Interviewer: The target is a SprT-like family protein from Eubacteriales.

Target sequence: MKDLLKLVRECKEELDALGIEYRTVRNWTVNTRSQRRWGQCKVVSSDVFDINISVRLLADQVSDTAAKDTIIHELLHTVEGCLKHTGKWKALAEKVNRAYPQYHIKRATTEEEKGFEKTARTYHKNYKITCTKCGSSVYRQKASKVVLHPEQFRCRICGGKFVVEKQ

Starting minibinder: QEEEEEEEQVWGDFNFDDDDTITVRARELPGGRVLMTMYSDDDEWYSIMTLDEAEEFLDELMIEEV

The predicted pose of the binder on its target:
Amino acid sequence: MKDLLKLVRECKEELDALGIEYRTVRNWTVNTRSQRRWGQCKVVSSDVFDINISVRLLADQVSDTAAKDTIIHELLHTVEGCLKHTGKWKALAEKVNRAYPQYHIKRATTEEEKGFEKTARTYHKNYKITCTKCGSSVYRQKASKVVLHPEQFRCRICGGKFVVEKQ
Amino acid sequence: QEEEEEEEQVWGDFNFDDDDTITVRARELPGGRVLMTMYSDDDEWYSIMTLDEAEEFLDELMIEEV
């Protein structure tokens, strides 16, 4: 499992290099419950925040870049005037993305900024796997083991059985 | 140049307890990387990883071998 505080220190160093004035985070916590967001920034008092990071982002198979992307996203919310995804938050996210091209920190709404990124190709998702109990679904390109033998698997969220649909 | 739309595909929809829902959309980036965007209520996050890392991440959320 990744070391959250080490990654936080790295993220702070990267933001410090850009002159970004994030504020005090009282508690960095790891959410071990699957029912939480990947990251959340909560206001504790006028200049003090708590940040919570999903334990799934700390798994060894997840890249450090993926984990740090979320950590920086939440740290930017601590900057004055940036609690919401406002113009200032977006400007800071763009500054980070320009300085550190491995990151793509942004609000993934219908923003026109995405209109300049080309559609290179689309992965063909030939299969949809759906949990019959909770309705969660995931799409797969290839006929993997779970697609071919869904009975050997169960939903990690609720324990339900899967059905597979060809697309 | 505004005619090129971002092509995000839904790669997963996850329904957690208490009607918490996360949708994951993804778009390919150069070099075999994927921009993964997680949507919930009023919040959004994104991360960049390889295709293999993205598939493993999504499997870890939902799929458990019996």

Designer: Every structure and outcome here is a computed prediction, with nothing measured in a lab.

Interviewer: The first mutant has E4→P and I48→A. The binder's loop residue E4 forms a salt bridge with target K118, while I48, on strand 4, has no steady contact. Should we expect improvement?

Designer: No, expect a decline. The mutant has no reliable pose, so contacts can't explain it. Proline may constrain the loop, or alanine may weaken the fold.

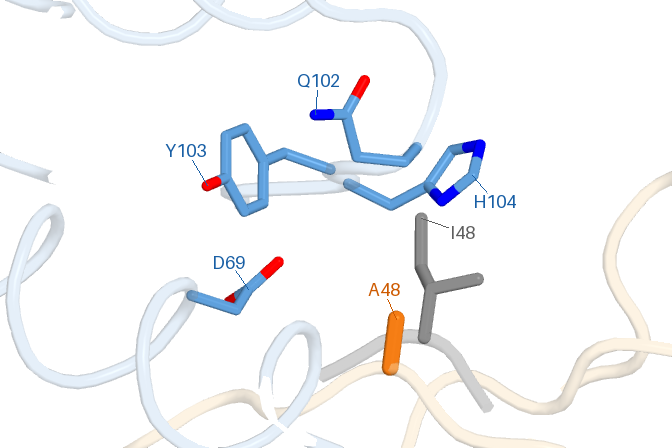
I48→A near target D69, Q102, Y103 and H104, with the old side chain gray, the new one orange and target residues blue. Each close-up shows one of several predicted models, with close polar atoms joined by dashes; the text follows the consensus of the predictions, so the two can differ.

Interviewer: In the binder's helix, L58 rests against target V138, and E60's backbone hydrogen-bonds to target R156. Do L58→S and E60→R damage binding?

Designer: They do; predicted binding suffers, and the pose is again uncertain. Serine may remove useful hydrophobic contact, though arginine could also be responsible.

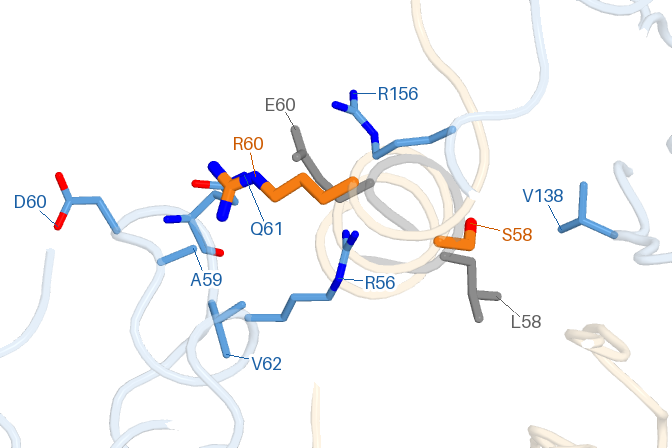
L58→S and E60→R laid onto the earlier pose, with target residues including V138 and R156.

Interviewer: D13, on strand 1, pairs backbones with target S137, and the helix's D59 forms a salt bridge with target R140. Which way does affinity move with D13→R and D59→E?

Designer: Upward, in the prediction, so this becomes the working design. Both contacts persist in a shifted pose, where binder E55 also bridges to R140 and binder V34 meets target Y123. Glutamate's longer reach may permit that fit, but either change could be responsible.

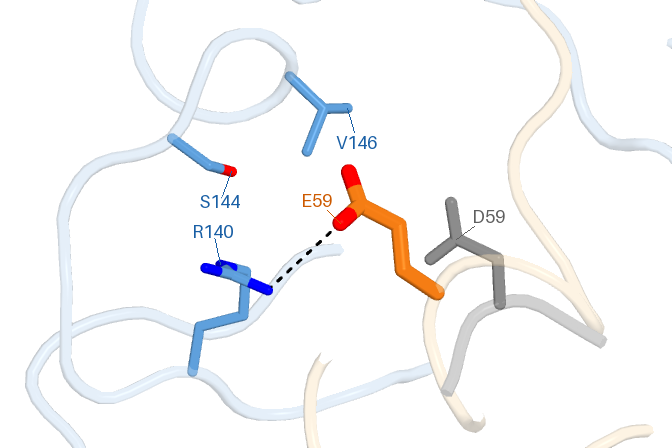
D59→E beside target R140, S144 and V146.

Interviewer: M62, ending the helix, sits among target I129, V138 and F162. E64, on strand 5, pairs backbones with target R154 and bridges to R156. Is M62→L with E64→V an improvement?

Designer: Yes, a predicted improvement, and both carry forward. L62 trades target I129 for I157. V64 loses the salt bridge but keeps the pairing, perhaps helped by valine's preference for strands. The pose shifts, and binder Q1 now pairs backbones with target W38 and G39.

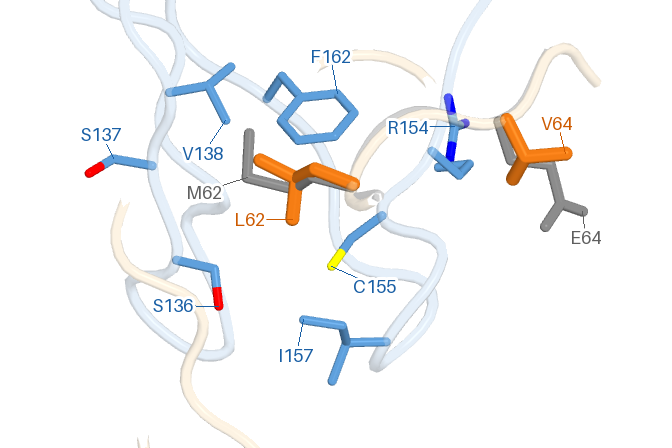
M62→L and E64→V with target residues including V138, R154, I157 and F162.

Interviewer: Near the binder's N-terminus, E3 contacts target R36 and W38 and bridges to R56, while E4 pairs backbones with target T109. R13 pairs with target S137. Should E3→D, E4→Q and R13→L help?

Designer: No, expect a steep decline. L13 keeps its pairing, but D3 and Q4 lose steady contact, and binder Q1 leaves target W38 and G39. Release of this tail probably explains the drop.

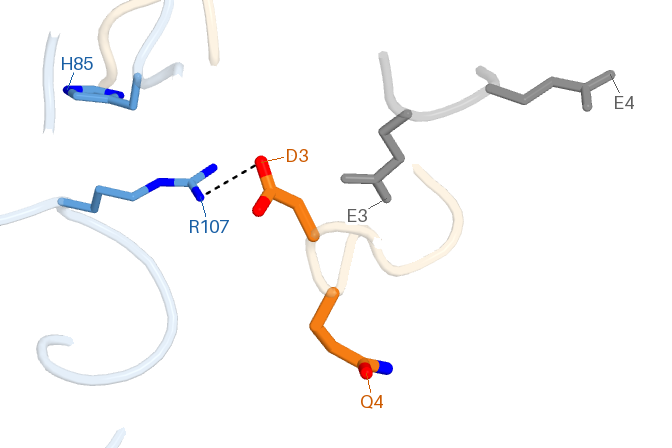
E3→D and E4→Q near target H85 and R107.

Interviewer: L35, on strand 3, grazes target Q35, and W45, on strand 4, has no steady partner. Assess whether L35→F and W45→E hurt binding.

Designer: They do; modelled binding suffers. F35 lies against target S34, and E45 brushes target R33. Binder E8 swaps target R121 and K125 for R36, and binder W11 loses target H124, so the harm may be indirect.

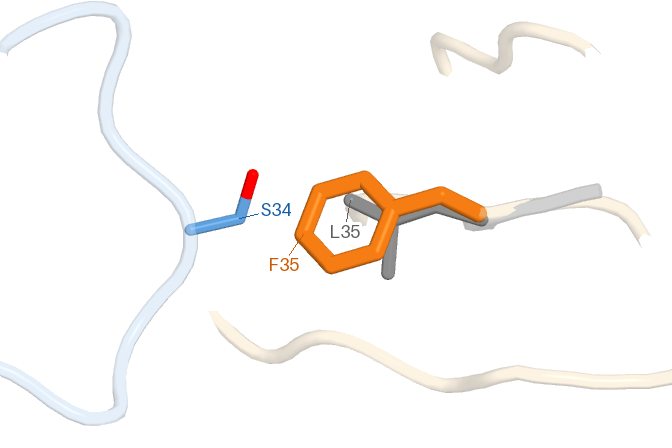
L35→F beside target S34.

Interviewer: Where does affinity go if W45→E comes with F57→E, at a helix position also lacking steady target contact?

Designer: Downward, by prediction. E45 only skims target T32 and R33, E57 finds no partner, and binder E8 and W11 lose the same contacts. Replacing aromatics with charges might unsettle the binder's fold.

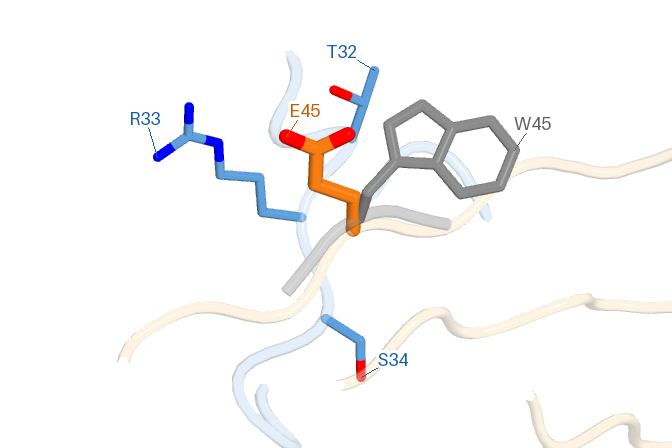
W45→E near target T32, R33 and S34.

Interviewer: E44, on strand 4, hydrogen-bonds to target S34, Q35 and R36 and forms a salt bridge with R36. Is E44→H, together with L35→F, an improvement?

Designer: No, a predicted regression. H44 only grazes target R37, F35 has no steady contact, and the tail loosens. Histidine probably can't replace a carboxylate that serves both this loop's backbone and its arginine.

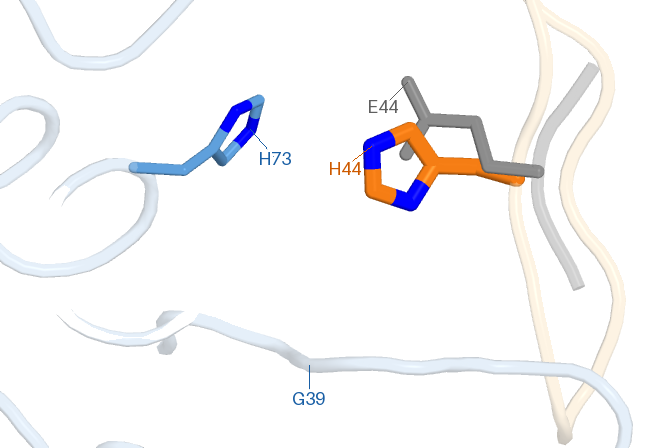
E44→H with target G39 and H73.

Interviewer: Y46, on strand 4, lies against target R33 and Q35, and E60 has its backbone bond to target R156. Should we expect gains from Y46→I and E60→S?

Designer: No, expect weaker binding. S60 keeps the bond, but I46 loses contact, and binder E8 leaves target R121 and K125. Isoleucine may lack tyrosine's reach.

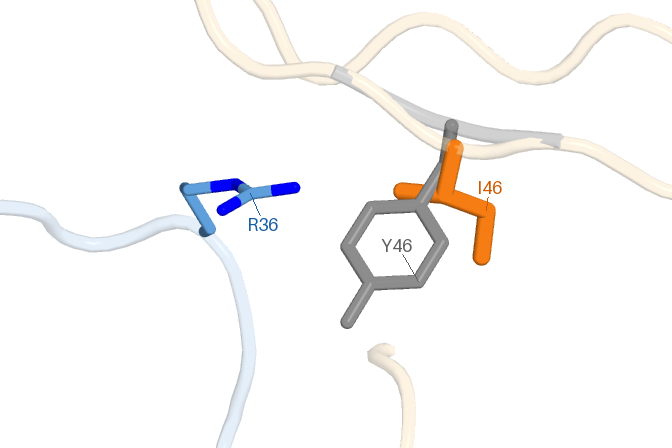
Y46→I near target R36.

Interviewer: Loop residue D42 has no steady contact. E65, on strand 5, touches target F153 and bridges to K145. Do D42→R and E65→P damage binding?

Designer: They don't; predicted binding is stable, and the working design stays. P65 still touches F153, and R42 brushes target L83. Binder Q1 leaves target W38 and G39 while binder W11 and A26 gain target Y123; the contacts don't show why this comes out even.

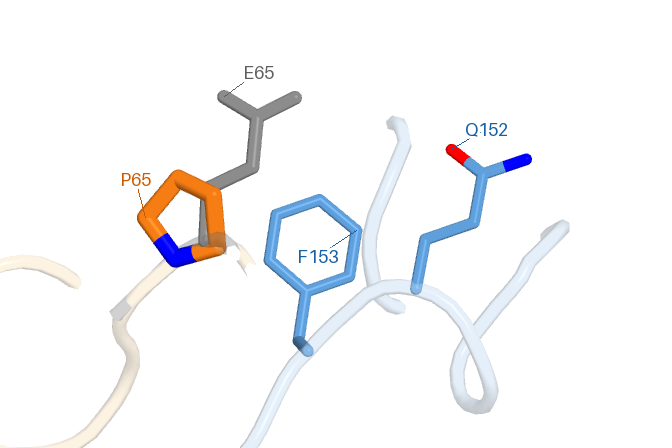
E65→P beside target Q152 and F153.

Interviewer: E28, on strand 2, lies along target R121 to Y123 and hydrogen-bonds to T122. Which direction does affinity take with E28→S plus E60→Q, beside target R156?

Designer: The prediction points down. Q60 keeps its backbone bond. S28 bonds to R121's backbone but loses T122, and binder Q1 slips away. Serine may be too short to hold this arrangement.

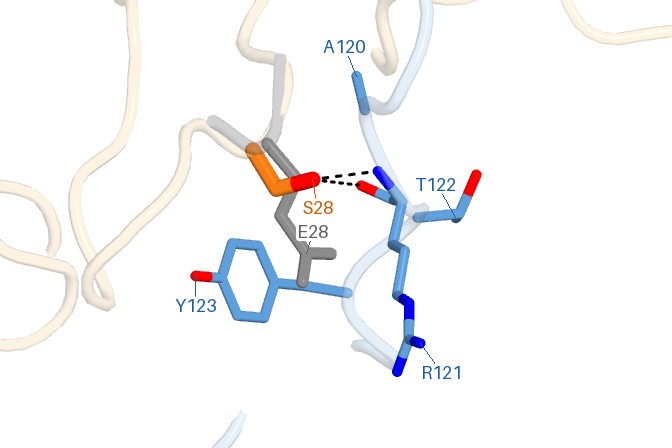
E28→S beside target A120, R121, T122 and Y123.

Interviewer: Does E3→Q, at the tail's bridge to target R56, improve things when paired with E60→D?

Designer: No, the modelled result is a regression. D60 still bonds to target R156, but Q3 loses steady contact. With the earlier aspartate, this suggests position 3 needs both length and charge, though neither change came alone.

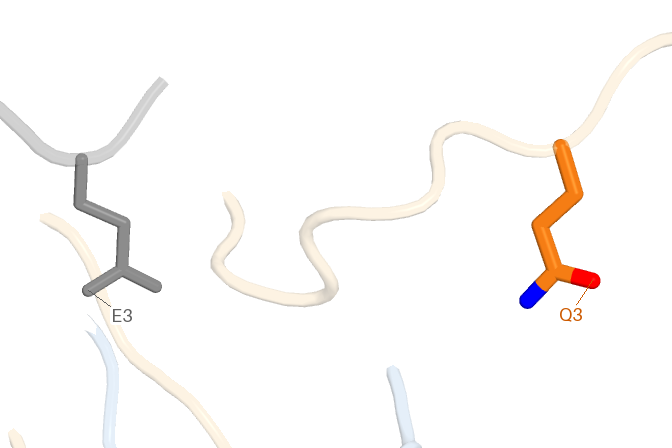
E3→Q, with no target residue close enough to draw.

Interviewer: In the helix, A54 has no steady contact, E60 bonds to target R156, and L62 sits among target V138, I157 and F162. Would A54→L, E60→K and L62→M help?

Designer: Yes, improvement is expected, and this is the new working design. M62 regains target I129 in place of I157, K60 keeps the backbone bond, and L54 has no steady partner. Contacts explain little; leucine or lysine might stabilize this acidic binder's helix.

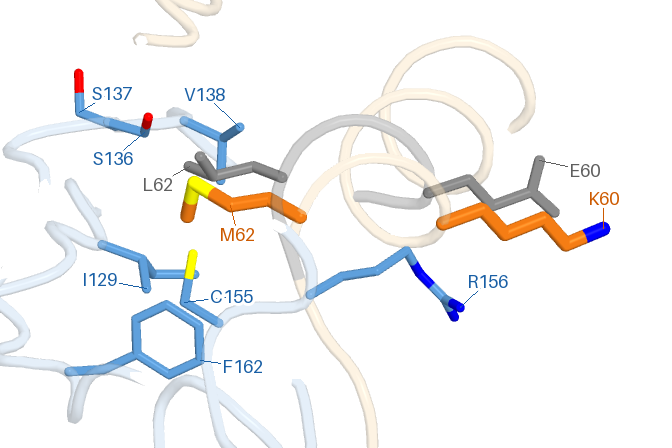
L62→M and E60→K with target residues including I129, V138, R156 and F162.

Interviewer: Assess whether M62→L, at that hydrophobic patch, damages binding alongside W45→E, which still lacks a steady partner.

Designer: It doesn't; computed binding holds level, so we keep the working design. L62 again swaps target I129 for I157, and E45 makes no steady contact. Either hydrophobic residue seems acceptable at 62, and W45→E isn't necessarily harmful.

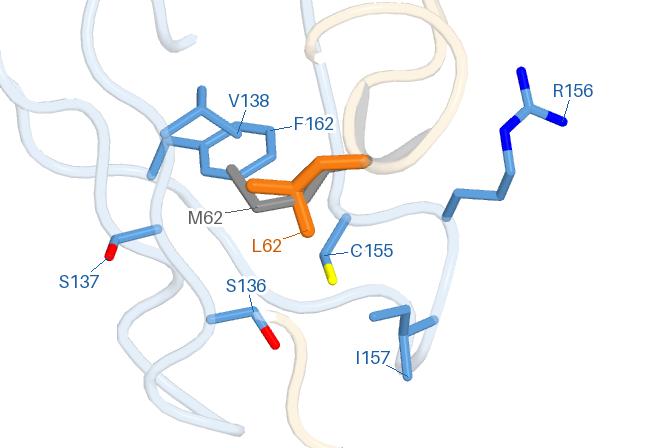
M62→L with target residues including V138, I157 and F162.

Interviewer: W11, on strand 1, contacts target H124, K125, Y139 and R140. Loop residue D43 has no steady partner, and Y46 touches target Q35. Where do W11→V, D43→S and Y46→I send affinity?

Designer: Sharply downward, in the prediction. V11 still pairs backbones with Y139 but packs only against target Y123. S43 and I46 make no steady contact, and binder Q1 lets go. Losing tryptophan's broad surface is a likely contributor.

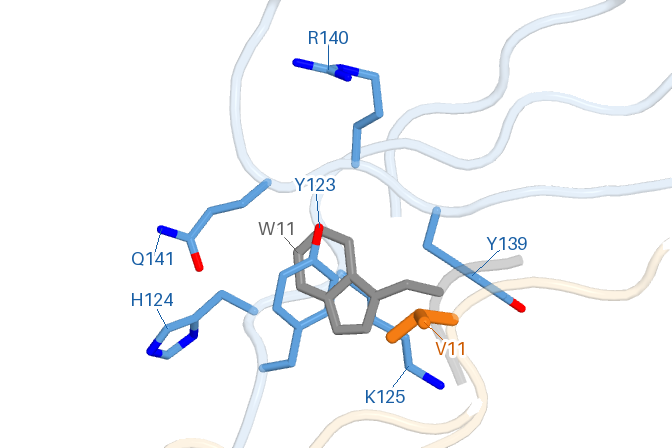
W11→V among target Y123, H124, K125, Y139, R140 and Q141.

Interviewer: Q1 nestles against target W38 and H73 and hydrogen-bonds to T70, K106 and K114. I63, on strand 5, contacts target I129, V146, F153 and F162. Is Q1→F with I63→V better?

Designer: No, it's predicted to be worse. F1 loses steady contact, binder E2 and E3 lose their backbone pairings, and the smaller V63 misses I129. Phenylalanine can't supply glutamine's side-chain hydrogen bonds, which may anchor the tail.

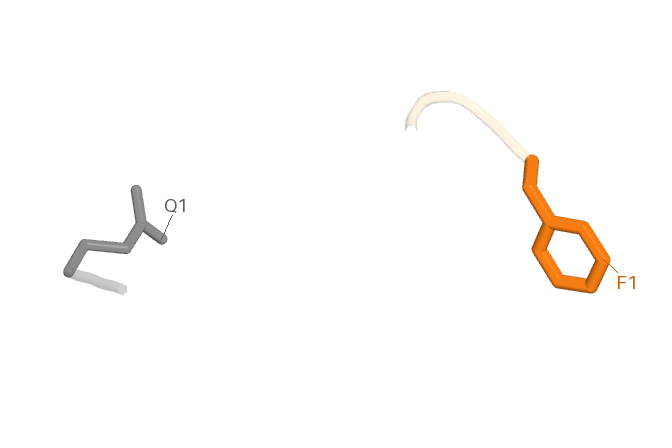
Q1→F, with no target residue within drawing range.

Interviewer: F16, on strand 1, leans on target I157. Should we expect improvement from F16→Q, with Q1→E at that tail site and E28→H beside target T122?

Designer: No, expect a large decline. E1 detaches, Q16 scarcely reaches I157, and H28 trades T122 for target T119. Glutamate lacks glutamine's amide donor and might be repelled by target E74, but all three changes could contribute.

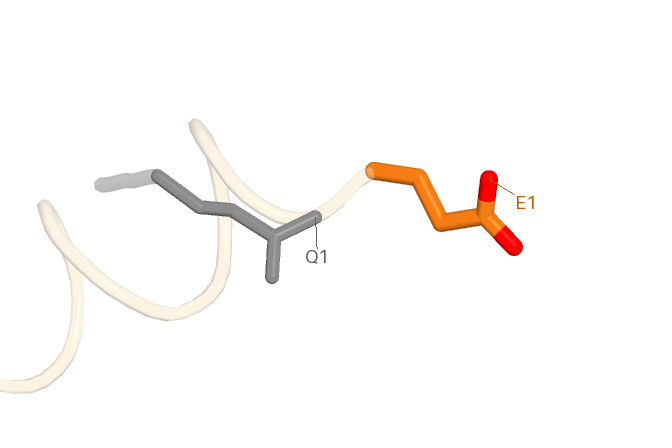
Q1→E, with no target residue near enough to show.

Interviewer: The binder's loop residues E6 and E8 both form salt bridges with target R121. Do E6→K and E8→Q damage binding?

Designer: They do; predicted binding suffers. Both bridges disappear, Q8 keeps only its backbone bond to target K125, and binder Q1 leaves its site. This basic stretch of the target probably prefers acidic partners.

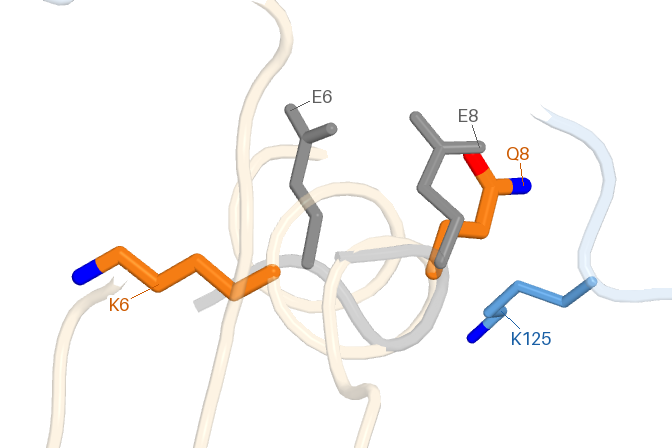
E6→K and E8→Q near target K125.

Interviewer: Which design comes out best?

Designer: The one carrying D13→R, A54→L, D59→E, E60→K and E64→V, with M62 restored. Its predicted binding is far better than the start's, and its modelled interface is confident.

Final sequence: QEEEEEEEQVWGRFNFDDDDTITVRARELPGGRVLMTMYSDDDEWYSIMTLDELEEFLEKLMIVEV

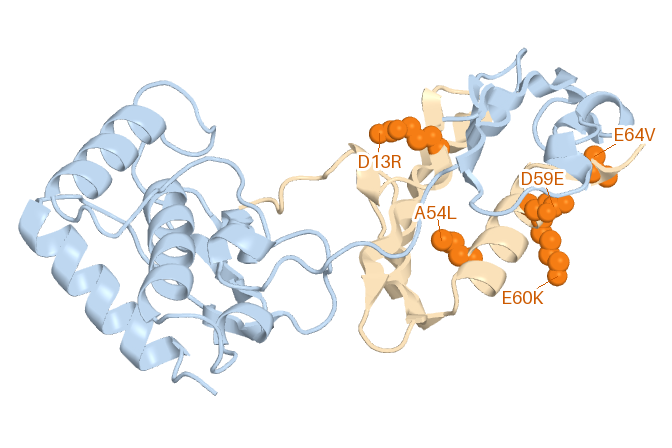
The final complex, with the target pale blue, the binder pale orange and side chains that differ from the start as orange spheres.

Interviewer: What does this target want from a binder?

Designer: The predictions favor backbone pairing with target S137, Y139, R154 and R156, backed by hydrophobic side chains. That means a broad aromatic at binder position 11, F16 and L58 against target I157 and V138, methionine or leucine at 62, and isoleucine at 63. Valine suits 64.

They also favor a seated tail led by Q1, and glutamates facing target arginines: E3 for R56, E6 and E8 for R121, E44 for R36, and E55 and E59 for R140. E28 and Y46 look worth keeping, while 42 and 65 seem tolerant.

Avoid shortening or neutralizing those glutamates, shrinking the hydrophobic contacts, or replacing Q1. Since every mutant combines changes, each single-position preference remains an inference.